# Reading a nanobody interface on bacterial aldoketomutase

The target is a bacterial aldoketomutase, also known as glyoxalase I. The site combines an exposed β-strand, rich in charged side chains, with a neighbouring acidic helix.

Target sequence: MRIAHTMLRVKSMDESLDFYTNKLGLELRSHKELPGAEADLAFIRDPKSGHEIELTYNHDGRDYDLGDAFGHIAFYVESVDETFEEWRAKGVSFSLEPKTMKNGTRIAFAVDPTGYKIELIEAPEQA

Starting nanobody (VHH): QVQLQESGGGLVQAGGSLRLSCAASGRTSSRYVMGWFRQAPGKEREFVAAVFWFTGITYYADSVKGRFTISRDNAKNTVFLQMNSLKPEDTAVYYCAGNVNFDVDTGSVYAKYWGKGTQVTVSS

Modelled complex:
């Protein structure tokens, strides 16, 4: 058994695709309109791990209430500080600027176009 | 209903350039993802390029990456294909397409709406 994907409902497919591909550097694997469902799907792939995020856009243009139960999706990066400066220059919003936790881990939190939190964690490996 | 009209095809020498245009009309979701396909004599229609209408995000077939550029003008409801460094194997009828769907792993690519096509011939 292994995880196939995590699905996120998005309020704008174009904004979310720009965020996850052009800004974050993930790969667009597929896009399709679901017959009869009045929705579009896009699958975004992390080329390093093969893990995917499904973006689901409902055509009715609704807003979403994200609630307080869902936390975030996290990414390892080589440098949180360099990634923060790069992404901020591209217009990415952050809810937490780079911070070192008690255990020494360097983190930050970005916010995607729909409001989902994206954690950056400085990679534990050399290289 | 959606109507797609291509223009800009013709005869060009290898190494040359052409720019195709596709005027789209009608009100539908078909303008969400627009693209180009091509069909050489005796071959199946194949995907060339796609563009997301609002953000301009693009996707290309490997065979044309770096040589072709897809773009759009939202105000004129027009999609373009700039074809540079043309080769004889680019000879085909080029079709504008609307409501493009794709999966790069399976190679599945299809569209809901089609233009009539414009001939591109690249002589060696």
């Amino acid at each position: 058994m292994r995880i196939a994907h995590t699905m996120l409902r998005v309020k704008s497919m174009d904004e979310s695709l720009d965020f996850y591909t052009n800004k974050l550097g993930l790969e667009l694997r597929s896009h399709k309109e679901l017959p009869g469902a009045e929705a579009d799907l896009a699958f975004i792939r992390d080329p390093k791990s093969g893990h995917e995020i499904e973006l689901t856009y409902n055509h009715d243009g609704r807003d979403y209430d994200l609630g307080d139960a869902f936390g975030h999706i996290a990414f390892y990066v080589e440098s949180v500080d360099e990634t923060f400066e790069e992404w901020r220059a591209k217009g990415v919003s952050f809810s937490l600027e780079p911070k070192t936790m008690k255990n020494g881990t360097r983190i930050a939190f970005a916010v995607d176009p729909t409001g989902y939190k994206i954690e950056l964690i400085e990679a534990p490996e050399q290289a | 209903q959606v109507q797609l009209q291509e223009s800009g095809g013709g005869l060009v020498q290898a190494g040359g350039s052409l720019r195709l245009s596709c005027a789209a009309s009608g009100r539908t979701s078909s303008r969400y993802v627009m693209g180009w396909f091509r069909q050489a004599p005796g071959k199946e229609r194949e995907f060339v390029a796609a563009v997301f209408w609002f953000t301009g995000i693009t996707y290309y077939a490997d065979s044309v990456k770096g040589r072709f550029t897809i773009s759009r003008d939202n105000a004129k409801n027009t999609v373009f294909l700039q074809m540079n460094s043309l080769k004889p194997e680019d000879t085909a009828v080029y079709y504008c397409a609307g409501n493009v769907n794709f999966d790069v792993d399976t190679g599945s690519v299809y569209a809901k709406y089609w233009g009539k096509g414009t001939q591109v011939t690249v002589s060696s």

Both chains are numbered sequentially, without an antibody numbering scheme. The binder's CDR3 runs along the target strand from Leu28 to Glu33, CDR2 reaches the helix around Asp14 and Asp18, and CDR1 lies near His31.

All structures and outcomes here are computed rather than measured, and may be mistaken. Each mutant is compared with the template, meaning the best design so far.

## CDR3 along the strand

N101V replaces a binder asparagine that rests against target Lys32 and hydrogen-bonds to the backbone of Glu33. The mutant badly underperforms in silico, and no reliable binding pose emerges. Valine's side chain cannot make that hydrogen bond, which probably leaves a target backbone group without its partner.

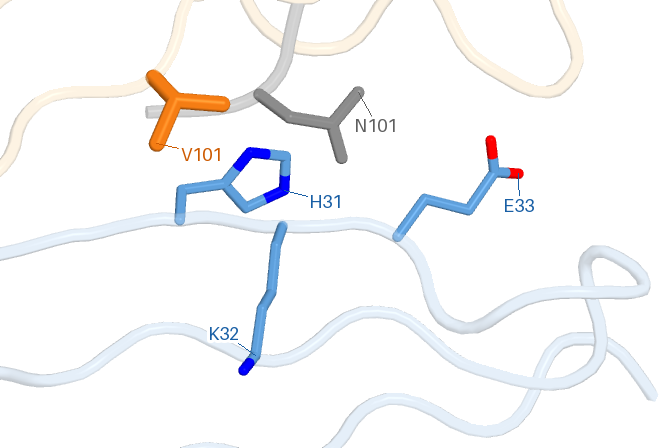
N101V beside target His31, Lys32 and Glu33, with the old side chain gray, the new one orange and the target's residues blue. Throughout, dashed lines are the polar contacts of just the one model drawn; the description keeps to bonds found in a majority of the models.

Binder Val104 pairs backbone to backbone with target Arg29 and also packs against it. V104Y is predicted to destabilize the complex. The mutant cannot be placed with confidence, so it is only an inference that the ring is too bulky where the two backbones meet.

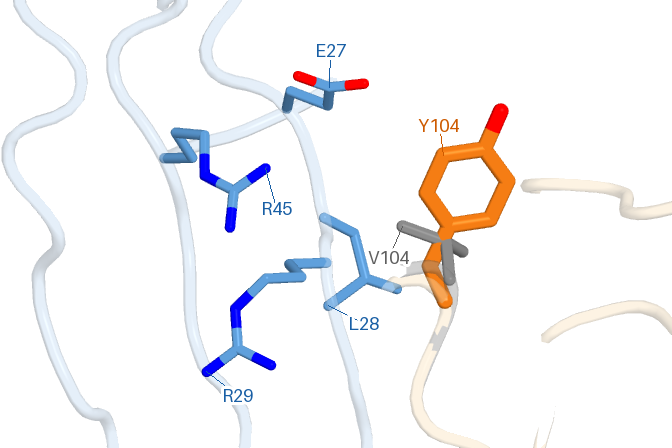
V104Y with target Glu27, Leu28, Arg29 and Arg45.

D105Y changes an aspartate that forms salt bridges with target Arg29 and Arg45 while sitting near the like-charged Glu52. The replacement is predicted to be harmful, and its pose is uncertain. Losing both bridges probably costs more than any relief from repulsion gains. The starting design remains the template.

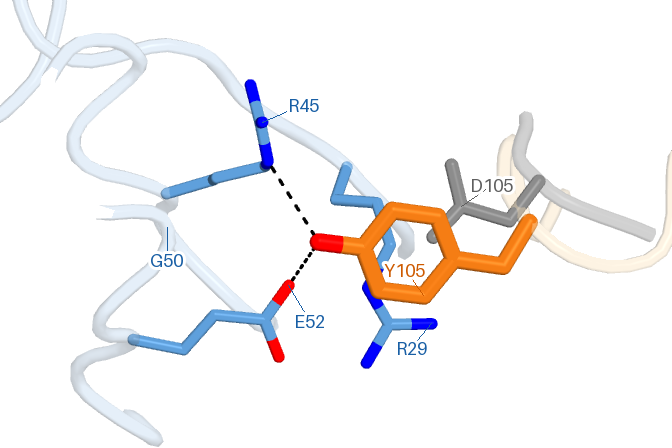
D105Y with target Arg29, Arg45 and Glu52.

## CDR2 and CDR3 across helix and strand

In CDR2, T55V swaps a hydroxyl for a methyl on a residue touching target Asp14. This mutant outperforms the template in silico and takes its place. Val55 contacts target Asp14 and Asp18, and its backbone hydrogen-bonds to Asn22. Binder Ile57 gains contact with target Leu28, while binder Tyr32 loses target His31. The less polar side chain may let the loop settle more favorably on the helix.

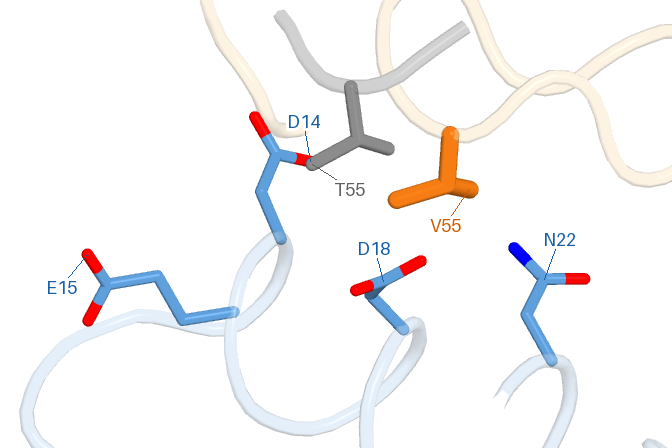
T55V with target Asp14, Glu15, Asp18 and Asn22.

Back in CDR3, D103Y replaces an aspartate that pairs with target Arg29 and leans on Ser30. It is predicted to destabilize the complex severely, leaving no dependable pose. Lost charge pairing is a likely cause, although the ring's bulk could also contribute.

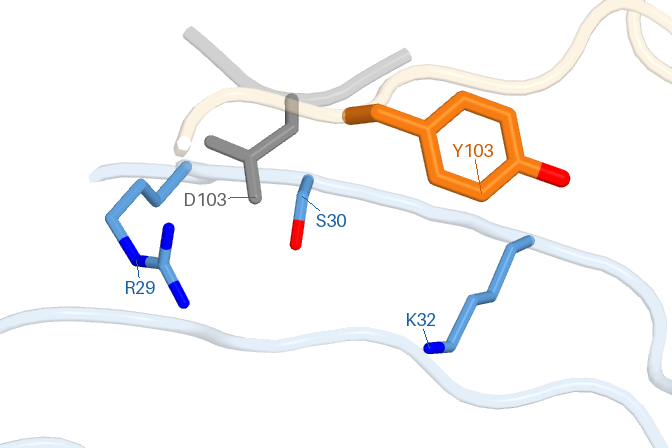
D103Y with target Arg29, Ser30 and Lys32.

Phe52 in CDR2 touches target Leu17, Leu28 and His31. F52L is predicted to be helpful and joins T55V in the template. Leu52 keeps only Leu28, but two hydrogen bonds appear: binder Tyr59 to the target's Leu28 backbone, and the binder's Phe102 backbone to target Ser30. Binder Val55 and Ile57 lose their respective contacts with target Asp14 and Leu28. A smaller hydrophobic residue may allow its neighbours to seat better, even though it touches less itself.

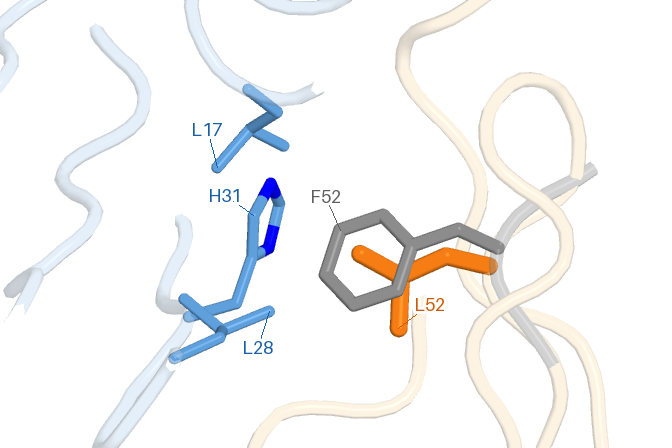
F52L with target Leu17, Leu28 and His31.

Y59R alters the CDR2 tyrosine now bonded to the backbone of target Leu28. In silico, it underperforms the template. Arginine only grazes Leu28, and the bond from binder Phe102 to target Ser30 disappears. Arginine has hydrogen-bond donors too, but a rigid ring probably holds a donor in place more effectively.

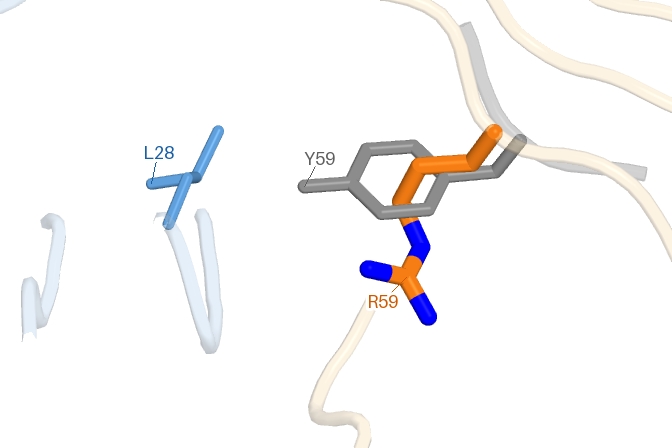
Y59R beside target Leu28.

L52T puts a small, polar, β-branched residue where the binder's leucine meets target Leu28. The change is predicted to be harmful. Thr52 hardly reaches Leu28, although binder Tyr32 picks up target Tyr57. Taken with F52L, this suggests a size optimum: leucine supplies enough hydrophobic reach without phenylalanine's bulk.

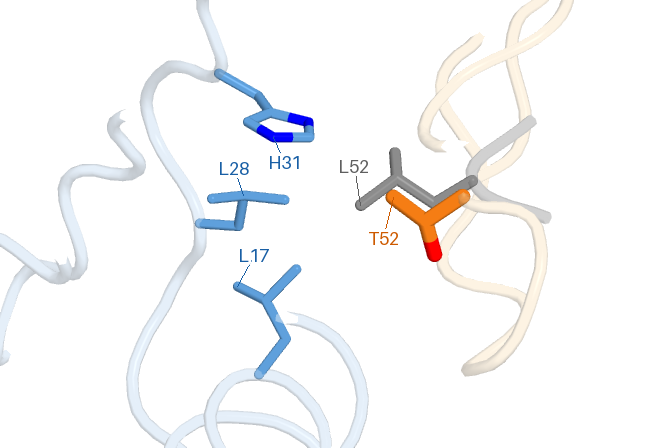
L52T with target Leu17, Leu28 and His31.

## Around the target's Leu28–Glu33 stretch

F102R replaces the CDR3 ring lying across target Leu28, Ser30 and His31, at a position whose backbone also hydrogen-bonds to the latter two. A large destabilization is predicted, with no trustworthy pose. Arginine could in principle keep the backbone bonds, so the likelier problems are lost aromatic packing and a positive charge beside a strand that already carries Arg29 and Lys32.

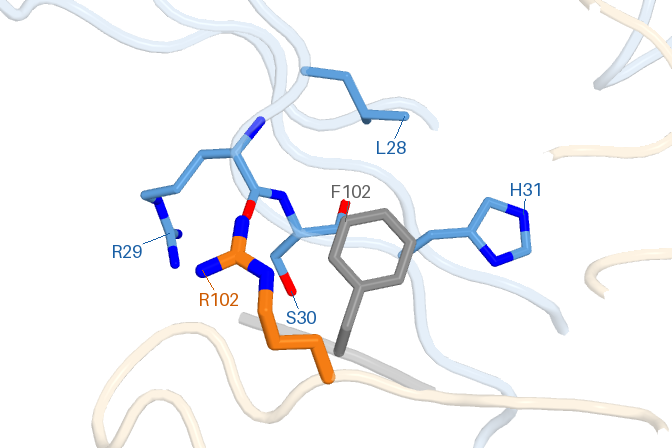
F102R laid onto the template's pose, with target Leu28, Arg29, Ser30 and His31.

N101D keeps the shape of binder Asn101, which contacts target Lys32 and the Glu33 backbone, but adds a negative charge. It underperforms by a wide margin in silico. Both contacts survive, yet binder Lys112 loses its salt bridge to target Glu33. The new carboxylate may disturb that pair, so preserving a residue's own contacts does not ensure a tolerated replacement.

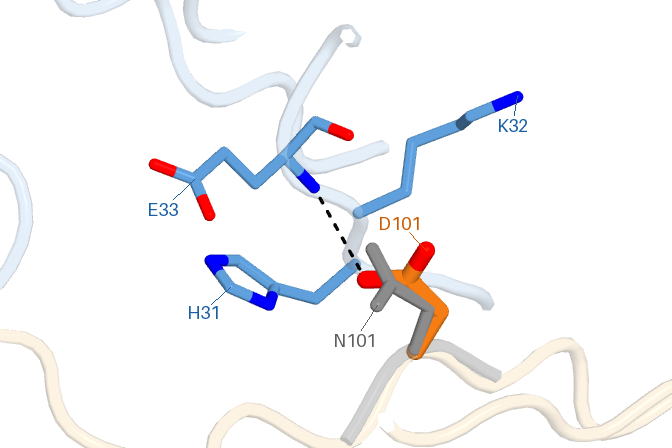
N101D with target His31, Lys32 and Glu33.

Y59S keeps a hydroxyl but removes the ring from the CDR2 residue that bonds to target Leu28's backbone. The mutant is predicted to destabilize the complex. Ser59 makes no lasting contact with the target. As with arginine, the likely difficulty is positioning the donor, here because the side chain is too short.

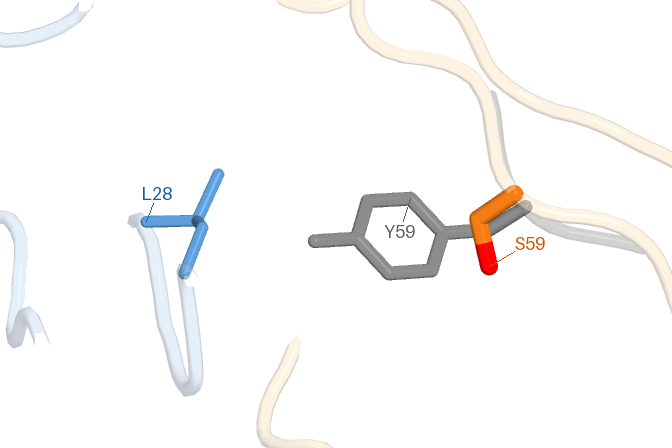
Y59S beside target Leu28.

N101E places a longer, acidic side chain at the binder's contact with target Lys32 and the Glu33 backbone. It is predicted to be very harmful. Those contacts persist, and binder Val100 gains a backbone hydrogen bond to target His31, but Glu101 sits close to the negative charge of target Glu33. Together, the valine, aspartate and glutamate results suggest that this position needs hydrogen bonding without negative charge.

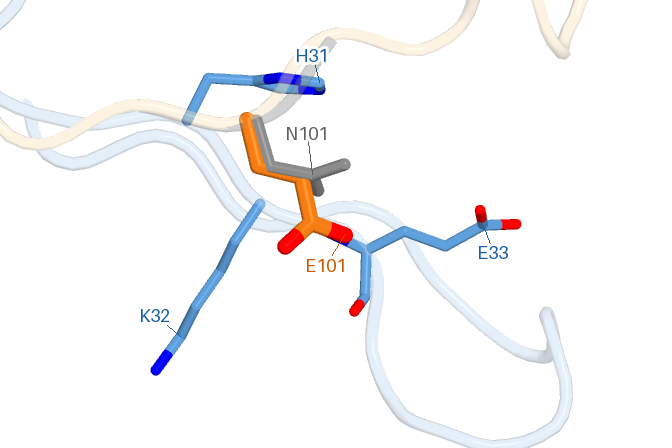
N101E with target His31, Lys32 and Glu33.

A111P changes a CDR3 alanine with no consistent target contact. The mutant underperforms heavily in silico. Proline makes no steady contact either, but binder Tyr59 loses its bond to target Leu28, and binder Asp105 loses both its bridge to target Arg29 and its proximity to Glu52. Proline's restricted backbone probably reshapes the loop, with effects well beyond its own position.

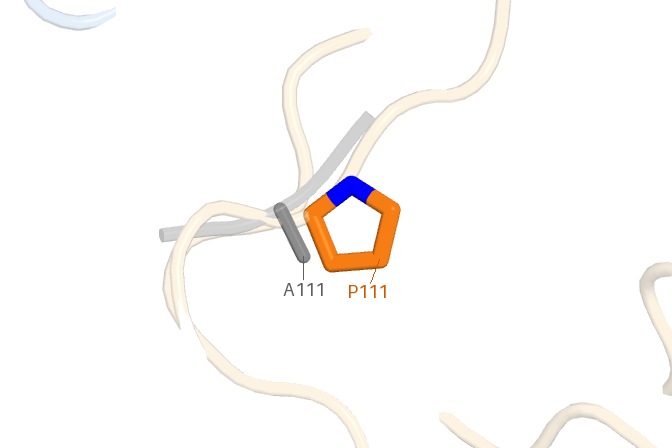
A111P, with no target residue close enough to draw.

In the current template, binder Asp103 bridges to both Arg29 and Lys32 of the target and touches Ser30. D103W is predicted to be strongly destabilizing, and no convincing pose results. Tryptophan and tyrosine both remove the charge and add bulk, so these mutants cannot separate the two explanations.

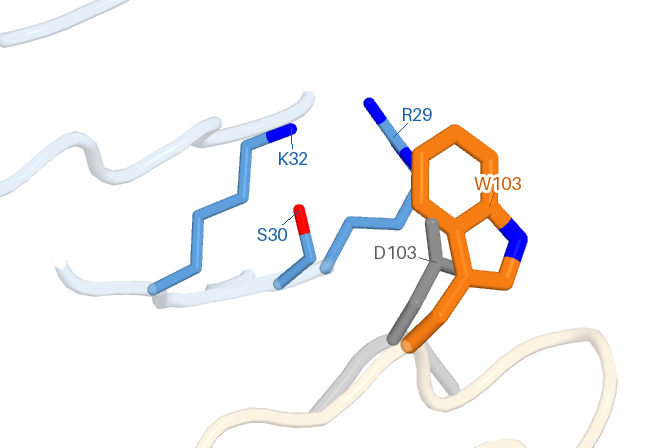
D103W with target Arg29, Ser30 and Lys32.

K112S shortens and neutralizes the CDR3 lysine paired with target Glu33. This replacement is predicted to be harmful. Ser112 has no stable contact with the target, suggesting that the salt bridge contributes. The template still carries just T55V/F52L.

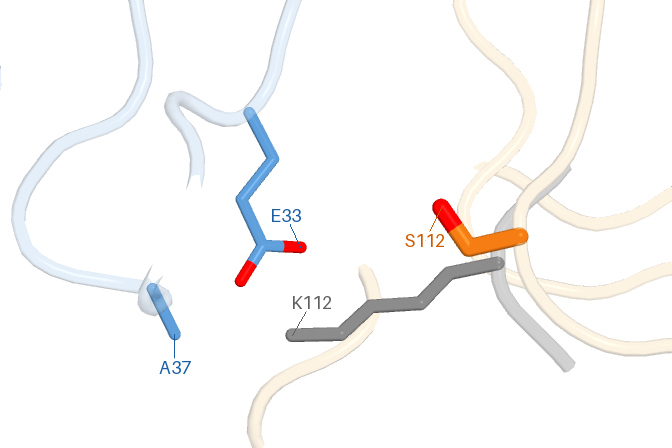
K112S with target Glu33 and Ala37.

## The CDR1 side

S30N replaces the binder's own Ser30, which makes no regular contact with the target. It is predicted to be harmless, performing about the same as the template, and is not carried forward. Asn30 finds no steady partner either, which probably explains the indifference.

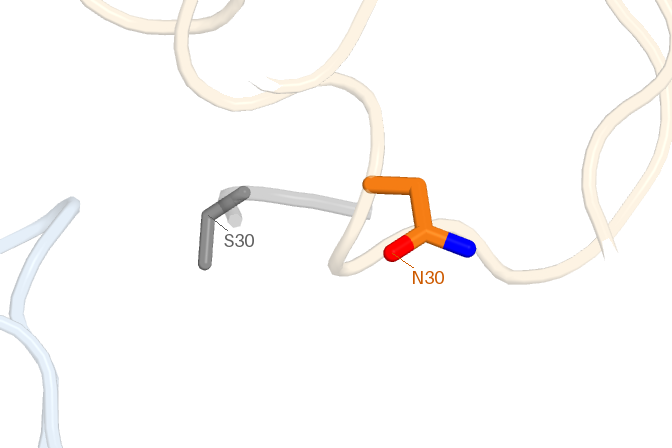
S30N with the old binder laid onto the new pose and no target residue close enough to draw.

Binder Tyr32 touches the target in the starting design but has no persistent contact in the current template. Y32R is predicted to stabilize the complex and is kept. Arg32 forms salt bridges with target Asp14 and Asp40, lies against Met13 and His31, and hydrogen-bonds to His31. Binder Ile57 regains target Leu28, while binder Phe102 loses its bond to target Ser30. Arginine seems to suit this patch because its long chain can pack while its charged tip reaches two acids.

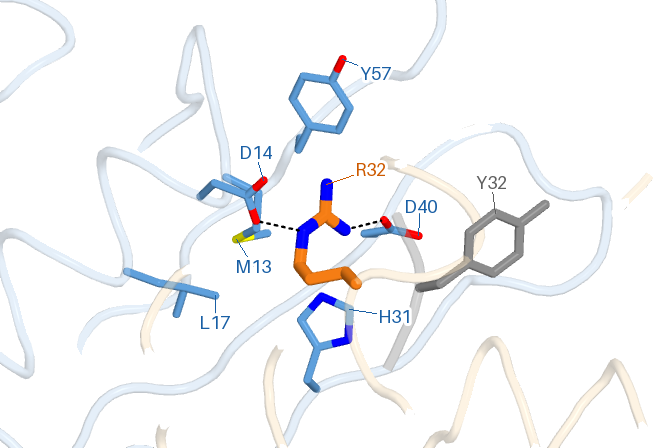
Y32R with target Met13, Asp14, His31 and Asp40.

## The whole interface

The best design overall is Y32R/F52L/T55V, which far outperforms the starting nanobody in silico.

Final sequence: QVQLQESGGGLVQAGGSLRLSCAASGRTSSRRVMGWFRQAPGKEREFVAAVLWFVGITYYADSVKGRFTISRDNAKNTVFLQMNSLKPEDTAVYYCAGNVNFDVDTGSVYAKYWGKGTQVTVSS

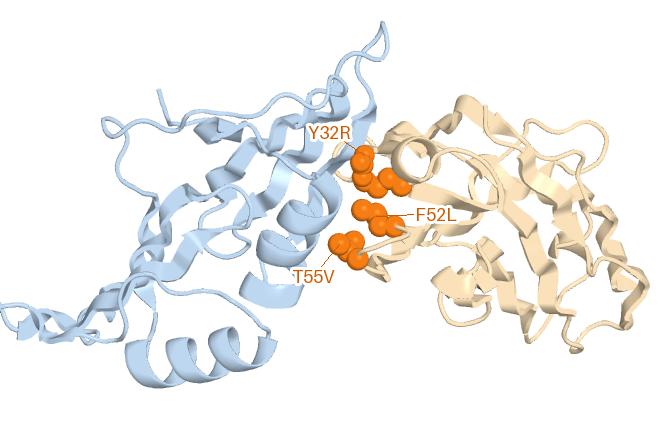
The final complex, with the target pale blue, the binder pale orange and the side chains changed by Y32R/F52L/T55V as orange spheres.

The predictions favor a binder whose CDR3 pairs with the target strand through the backbones of an aromatic Phe102 and a compact Val104. Around that core, they favor a neutral, hydrogen-bonding Asn101, acidic Asp103 and Asp105 facing the target's arginines, and Lys112 opposite target Glu33.

In CDR2, the preferred residues are a medium-sized hydrophobe at 52, valine over threonine at 55, and a tyrosine at 59 that reaches the target backbone. In CDR1, the preference is for arginine at 32, between target Asp14 and Asp40.

The predictions argue against aromatics at binder positions 103 to 105, valine or an acid at 101, arginine at 59 or 102, short polar residues at 52, 59 or 112, and proline at 111.